The binder covers a mostly helical surface of 26S proteasome non-ATPase regulatory subunit 1 from Neoptera, where acidic side chains lie among patches of aliphatic and aromatic residues. It is a 120-residue nanobody, numbered sequentially along the chain and not by an antibody scheme. All structures and effects described here come from computational prediction, not measurement.

Target sequence: MLHEDKNFPENKLAGMVASKVFYHLGSFEDALTYALGAGDLFDVNARNEYTETIIAKCIDYYIAQRIAFIETPKEAKPVDARLEEIVNRMIQRCLDDGQYRQALGIALETRRMDILRHLL

Starting binder: QVQLQESGGGLVQPGGSLRLSCAASGSISRISSMGWYRQAPGKQREQVATIRSLGFIFYADSVKGRFTISRDNAKNTVYLQMNSLKPEDTAVYYCNAERADPDFGFDDSWGQGTQVTVSS

Predicted structure:
């Protein structure tokens, strides 16, 4: 299956294609799944509706995982590294664009105290 | 479970205004987005406007510039200010809330709907 072979380079490209197809079909959860499999081929700097939709969904799930990890640390699974990587890139995009309020908002909502201390 | 209480619908002349409110209660801590959908007779339900936890906002093209979504986090309430109303805006308006799950699941909660009628 494509997402089970996600480290193979052709699988990452197929993942990006599938993600965009599912997005245009309105299947945003499938679009997210395949975008996460694409690694760095998913470009957080591509300022379009597709990219912003995927970033928003990544942030939603990352917030949910961060809260679960903080509130139930013995039972919660580790936070998904793919989500964290995208959120980190989004925060960097905000900083590069001078959008410091947005970066602070993301850090607060995601409970990223390490980022909050750095920004303050 | 999230419970949604809608209000503010009614009958208005073309060019008039209405403000819809939707208050969320219950299991609200993981609400990732709230918004409004509408359904006219014989048509499919369509997205009107949504607001996500970090302030990302979507508007349907048909309502841009006329409708404004806003959120009062202290009251867990979302508002839809509808200006310059047209007969084409006549529909049942439904409040929606999405919750993101740490395991990449999600669920939807829907209000009962409130009728908006724009007629001379």
């Amino acid at each position: 299956m494509l997402h089970e072979d996600k480290n193979f380079p052709e699988n990452k490209l197929a993942g990006m294609v599938a993600s965009k197809v599912f997005y245009h079909l309105g299947s945003f959860e499938d679009a997210l799944t395949y975008a996460l499999g694409a690694g760095d081929l998913f470009d957080v700097n591509a300022r379009n509706e597709y990219t912003e939709t995927i970033i928003a969904k990544c942030i939603d799930y990352y917030i949910a995982q961060r809260i679960a990890f903080i509130e139930t640390p013995k039972e919660a699974k580790p936070v998904d590294a793919r989500l964290e990587e995208i959120v980190n890139r989004m925060i960097q995009r905000c900083l590069d664009d001078g959008q410091y309020r947005q970066a602070l908002g993301i850090a607060l909502e995601t409970r990223r105290m390490d980022i909050l201390r750095h920004l303050l | 479970q999230v419970q949604l209480q809608e209000s503010g619908g009614g009958l208005v002349q073309p060019g008039g205004s209405l403000r819809l409110s939707c208050a969320a209660s219950g299991s609200i801590s993981r609400i990732s987005s709230m918004g409004w959908y509408r359904q006219a007779p014989g048509k499919q339900r369509e997205q009107v406007a949504t607001i996500r936890s970090l302030g990302f906002i979507f508007y349907a093209d048909s309502v841009k510039g006329r409708f404004t979504i806003s959120r009062d986090n202290a009251k867990n309430t979302v508002y839809l200010q509808m200006n310059s109303l047209k007969p084409e805006d006549t529909a049942v308006y439904y409040c929606n809330a999405e919750r993101a799950d740490p395991d990449f699941g999600f669920d939807d909660s829907w209000g009962q709907g409130t009728q908006v009628t724009v007629s001379s």

At the start, binder Ser32 (CDR1), Arg52 (CDR2) and Ala100 (CDR3) gather around target Asp60, with Arg52 forming a salt bridge. Other CDR2 and CDR3 side chains spread over the surrounding helices. Each design is made from, and compared with, the parent sequence, meaning the best one so far.

## Design 1: Ser32 to His

Ser32 to His in the binder, when compared with the parent sequence, produces far looser predicted binding. The small serine rests against target Asp60, whereas with histidine the binder cannot be placed reliably. The ring may be too bulky for this spot, though there is no dependable structure to confirm it. Serine stays.

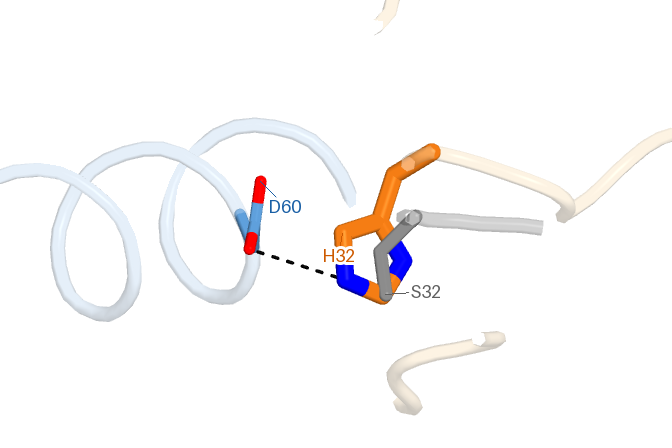
Binder Ser32 to His beside target Asp60, with the old side chain in gray, the new one in orange and the target in blue. The close-ups each come from a single predicted structure, whose polar contacts are dashed; only those that persist from model to model count as bonds in the text.

## Design 2: Pro102 to Ile

Carrying Pro102 to Ile, the binder is expected to attach much less firmly. This CDR3 proline lies against target Ala64, Gln65 and Ala68, with a backbone hydrogen bond to Gln65. Isoleucine yields no trustworthy arrangement of the complex, so contacts cannot explain the loss, and the mutation is dropped.

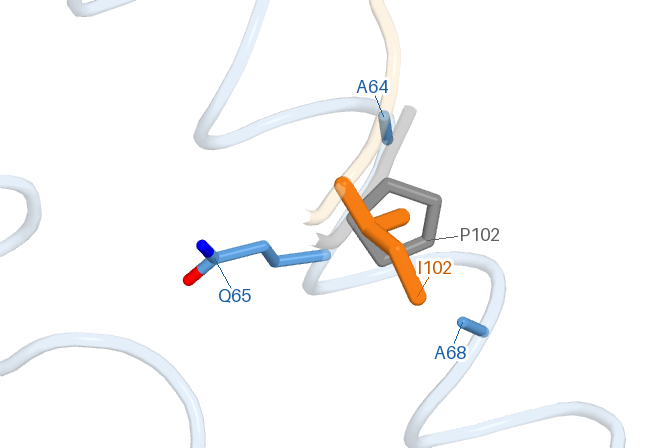
Binder Pro102 to Ile, with target Ala64, Gln65 and Ala68.

## Design 3: Pro102 to Lys

The Pro102 to Lys variant is predicted to bind more strongly. Lysine keeps the backbone hydrogen bond to target Gln65 and still touches Gln65 and Ala68, though no longer Ala64. Elsewhere, binder Gln47 gains a hydrogen bond to target Thr53, and binder Phe56 meets target Ile59 and Met90. Binder Leu54 leaves Ile59, and binder Phe104 loses its backbone hydrogen bond to target Tyr61. The benefit may come from this wider resettling, since the new charge forms no salt bridge. Lys102 joins the parent sequence.

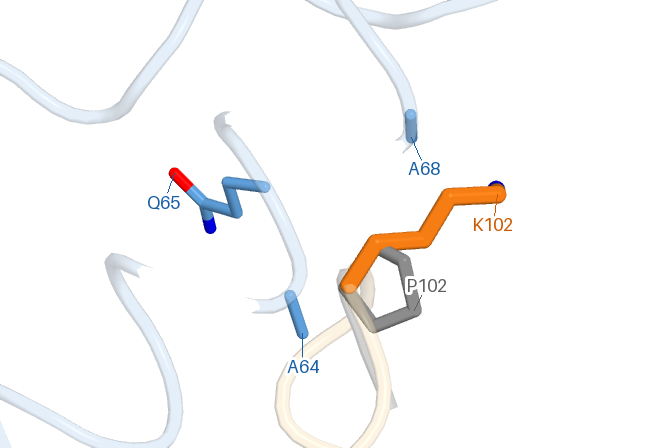
Binder Pro102 to Lys, with target Ala64, Gln65 and Ala68.

## Design 4: Ser32 to Gly

The short version for Ser32 to Gly: much worse predicted binding. Glycine removes the side chain that touches target Asp60, and the binder's placement becomes uncertain. Since histidine also fares badly, bulk alone cannot explain this position's sensitivity. Serine may offer a close fit while restraining CDR1 more than glycine does, and it is retained.

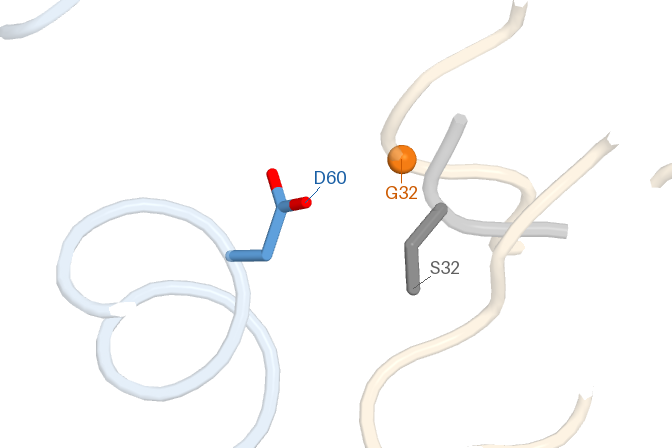
Binder Ser32 to Gly beside target Asp60.

## Design 5: Leu54 to Tyr and Phe106 to Tyr

Taken together, Leu54 to Tyr and Phe106 to Tyr seem to help modelled binding. In CDR2, Leu54 touches only target Glu109, while tyrosine also reaches Ile59, Ile63 and Ile106, a hydrophobic patch suited to a broad ring. In CDR3, residue 106 rests on target Glu29 before and after. Among other shifts, binder Ser53 meets target Glu109 and binder Phe104 meets target Leu32, while binder Gln47 loses its hydrogen bond.

The contacts suggest Tyr54 as the larger contributor, but this design does not separate the mutations. Both are carried forward.

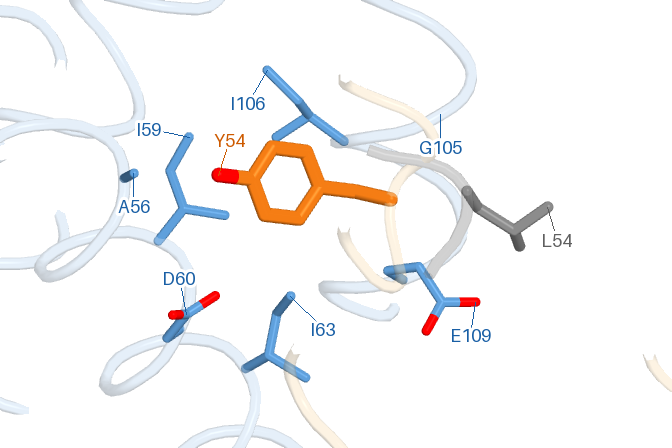
Binder Leu54 to Tyr among target residues including Ile59, Ile63, Ile106 and Glu109.

## Design 6: Asp101 to Leu

Predicted binding after Asp101 to Leu is essentially unchanged. Aspartate and leucine alike only graze target Tyr61 and Ala64 from this CDR3 position, so the added hydrophobic surface probably finds little to bury itself against. The parent sequence keeps Asp101.

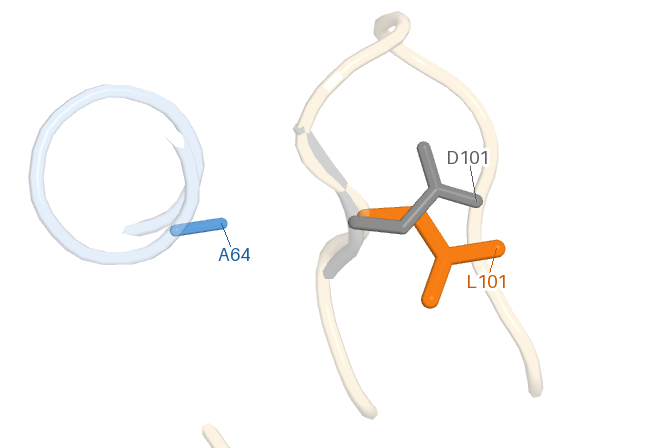
Binder Asp101 to Leu near target Ala64.

## Design 7: Asp107 to Glu

Compared with the parent sequence, Asp107 to Glu produces roughly equivalent computed binding. Neither side chain makes lasting contact with the target from this part of CDR3. The mutation preserves the charge and adds just a methylene group, which plausibly leaves the interface much as it was. It is not adopted.

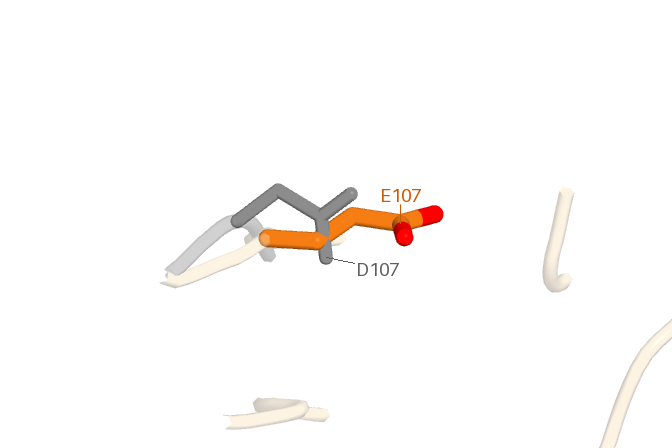
Binder Asp107 to Glu, with no target residue close enough to be drawn.

## Design 8: Lys102 to Thr

With Lys102 to Thr, the binder is expected to attach about as firmly. Threonine trades contact with target Ala68 for Ala64, while keeping the packing and backbone hydrogen bond at Gln65. The positive charge therefore looks dispensable. Threonine is also beta-branched, so branching alone is unlikely to explain the earlier isoleucine result. Lys102 stays.

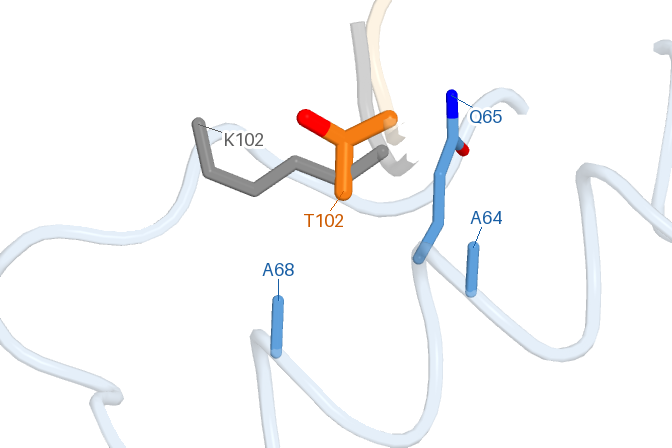
Binder Lys102 to Thr, with target Ala64, Gln65 and Ala68.

## Design 9: Arg30 to Ala

The Arg30 to Ala variant is predicted to bind about as strongly as the parent sequence. The long CDR1 arginine reaches target Ile67, whereas alanine has no persistent partner. That contact appears to contribute little, in contrast to nearby binder Ser32. With nothing gained, Arg30 remains.

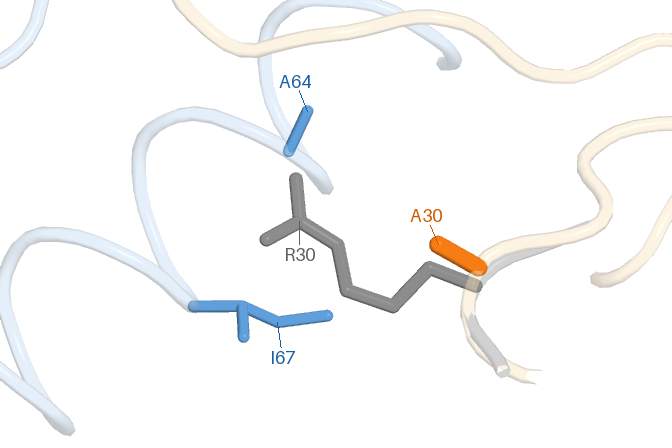
Binder Arg30 to Ala near target Ala64 and Ile67.

## Design 10: Phe104 to Trp

In short, the prediction for Phe104 to Trp is little or no change. This CDR3 phenylalanine sits in a largely hydrophobic pocket formed by target Leu32, Leu36, Tyr61, Asp80 and Leu83. Tryptophan keeps all of these partners except Leu32. The pocket seems to accept a larger aromatic ring without rewarding it, and Phe104 is kept.

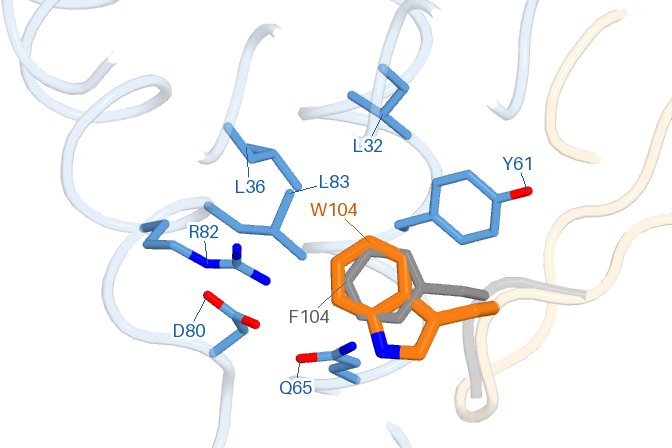
Binder Phe104 to Trp among target residues including Leu32, Leu36, Tyr61, Asp80 and Leu83.

## Design 11: Lys102 to Arg

Lys102 to Arg seems neutral for modelled binding. Arginine reproduces lysine's contacts with target Gln65 and Ala68, including the backbone hydrogen bond, and its guanidinium group finds no new partner. Lysine, threonine and arginine all share that bond, which may be why they perform alike. The parent sequence is unchanged.

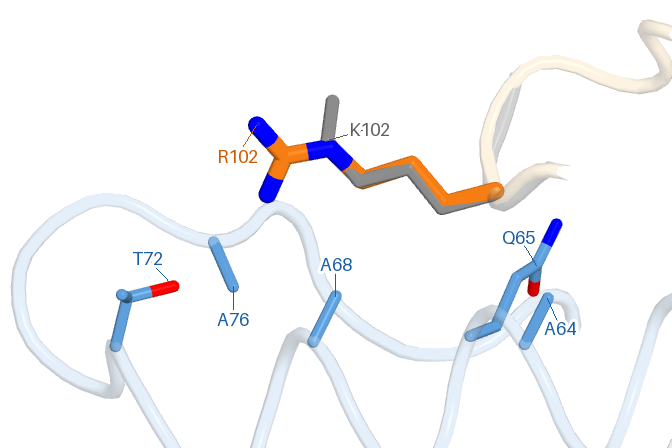
Binder Lys102 to Arg, with target Ala64, Gln65, Ala68, Thr72 and Ala76.

## Design 12: Tyr54 to Asn

Predicted binding after Tyr54 to Asn is sharply reduced. Asparagine still touches target Glu109 but gives up Ile59, Ile63 and Ile106. A short polar amide is poorly suited to covering isoleucines, and this single mutation supports the inference that filling the hydrophobic patch matters. Tyr54 stays.

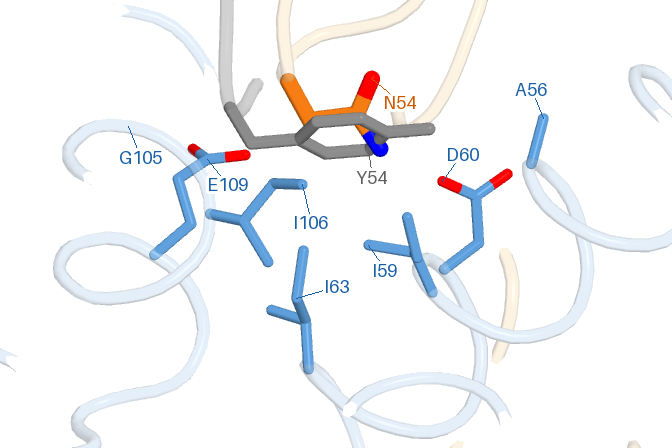
Binder Tyr54 to Asn among target residues including Ile59, Ile63, Ile106 and Glu109.

## Design 13: Asp103 to Ser

Asp103 to Ser gives computed binding about equivalent to that of the parent sequence. The CDR3 aspartate only brushes target Lys77, and serine makes no consistent contact. Opposite charges that lie near each other without forming a salt bridge appear to be worth little here. The mutation is set aside.

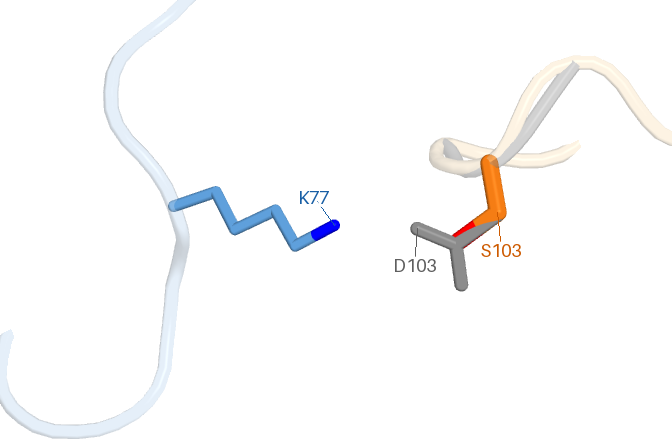
Binder Asp103 to Ser near target Lys77.

## Design 14: Tyr106 to Leu

Carrying Tyr106 to Leu, the binder is expected to attach more firmly. Leucine leans on target Glu29 just as tyrosine does, so the visible differences lie elsewhere. Binder framework residue Gln44 gains hydrogen bonds to the backbone of target His24 and Leu25 and packs against Leu25, while binder Ser53 and Phe104 ease away from target Glu109 and Leu32, respectively. The smaller side chain may let the framework settle closer. Leu106 enters the parent sequence.

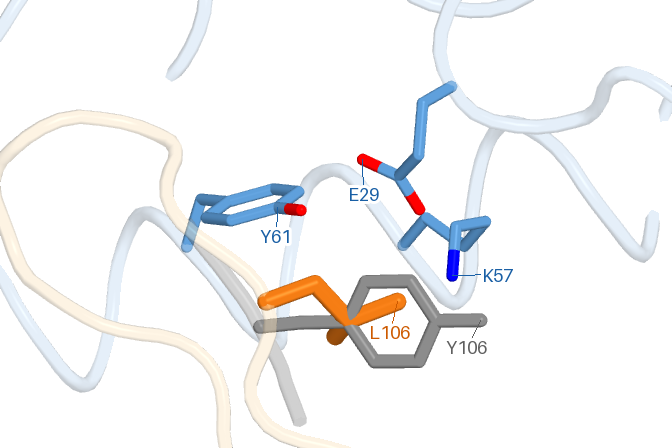
Binder Tyr106 to Leu, with target Glu29, Lys57 and Tyr61.

## Design 15: Ser53 to Pro

The Ser53 to Pro variant is predicted to bind far less strongly. Serine in CDR2 only skims target Ile63 and Glu109, whereas proline presses against Glu109 and the binder shifts. Binder Arg52 gains a salt bridge to Glu109 but leaves target Ala56, binder Ser32 loses target Asp60, and binder Gln44 loses its hydrogen bond to target His24. Proline's constrained backbone probably reshapes the loop at a cost the new contacts cannot repay. Ser53 is retained.

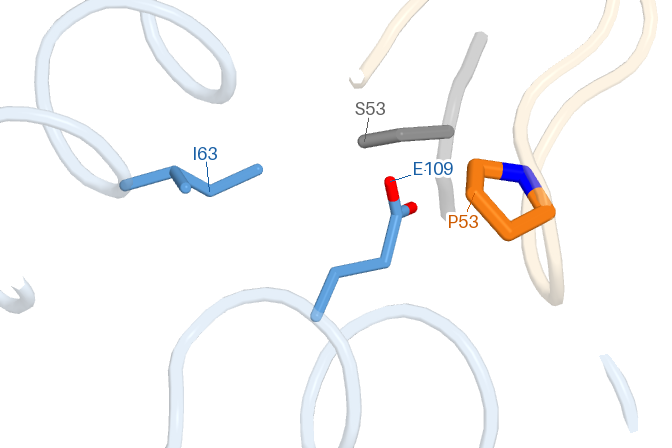
Binder Ser53 to Pro, with target Ile63 and Glu109.

## Design 16: Phe104 to Tyr

The short version for Phe104 to Tyr: worse predicted binding. The ring leaves the pocket of target Leu36, Tyr61, Asp80 and Leu83 to lie against Gln65 and Lys77, hydrogen bonding to the Lys77 backbone. Binder Ser32 and Ala100 also lose contact with target Asp60. Since the larger tryptophan is tolerated, the likelier cause is the difficulty of burying a hydroxyl at the ring's tip. Phe104 stays.

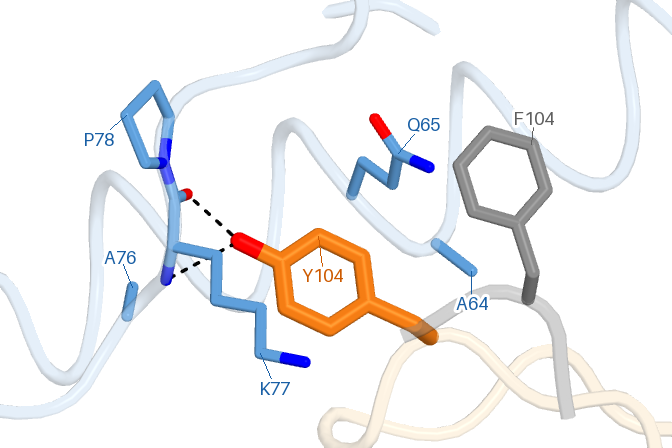
Binder Phe104 to Tyr, with the old binder laid onto the new pose, near target residues including Gln65 and Lys77.

## Design 17: Ser32 to Lys and Phe58 to Leu

Together, Ser32 to Lys and Phe58 to Leu seem to hurt modelled binding. Where serine touches target Asp60, lysine reaches to Ile63 and forms a salt bridge with Glu109. In CDR2, residue 58 moves from target Glu49 to Glu52 and Thr53. Although some contacts form elsewhere, binder Tyr54 loses a hydrogen bond to the backbone of target Ala56, and binder Ala100 leaves Asp60. Disturbance around Asp60 would fit the other Ser32 results, but either mutation could be responsible. Neither is kept.

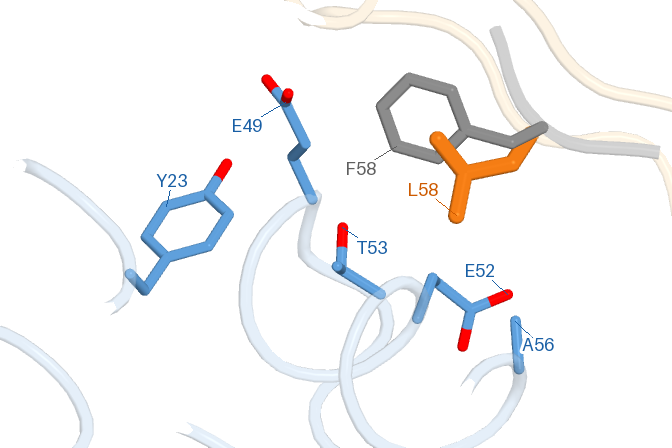
Binder Phe58 to Leu among target residues including Glu49, Glu52 and Thr53.

## What the predictions favor

The best overall is design 14, which carries Leu54 to Tyr, Pro102 to Lys and Phe106 to Leu relative to the starting binder and is predicted to bind far better.

Final binder: QVQLQESGGGLVQPGGSLRLSCAASGSISRISSMGWYRQAPGKQREQVATIRSYGFIFYADSVKGRFTISRDNAKNTVYLQMNSLKPEDTAVYYCNAERADKDFGLDDSWGQGTQVTVSS

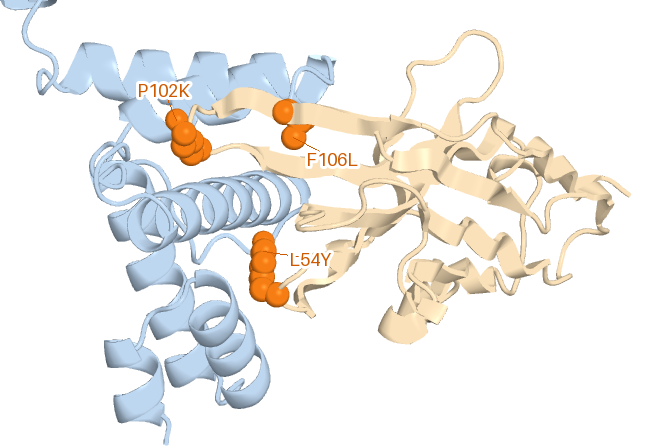
The whole final complex, with the target in pale blue, the binder in pale orange and side chains that differ from the start as orange spheres.

The predictions favor aromatic side chains on the target's hydrophobic patches. Binder Tyr54 covers target Ile59, Ile63 and Ile106, while phenylalanine or tryptophan at binder position 104 fills the pocket by target Leu36, Tyr61 and Leu83. Around target Asp60, the favored arrangement keeps binder Ser32 alongside Ala100 and the Arg52 salt bridge, although the latter two residues are untested by mutation.

At binder position 102, lysine, arginine and threonine serve about equally, each with a backbone hydrogen bond to target Gln65. At 106, leucine is preferred to tyrosine, possibly because it allows more framework contact. The mutations tried at binder positions 30, 101, 103 and 107 make little difference.

The changes to avoid in the binder are replacing Ser32, putting proline at 53 or isoleucine at 102, shrinking Tyr54 to a small polar residue, and adding a hydroxyl to Phe104. A new salt bridge or hydrogen bond is not expected to help when it comes with the loss of established packing.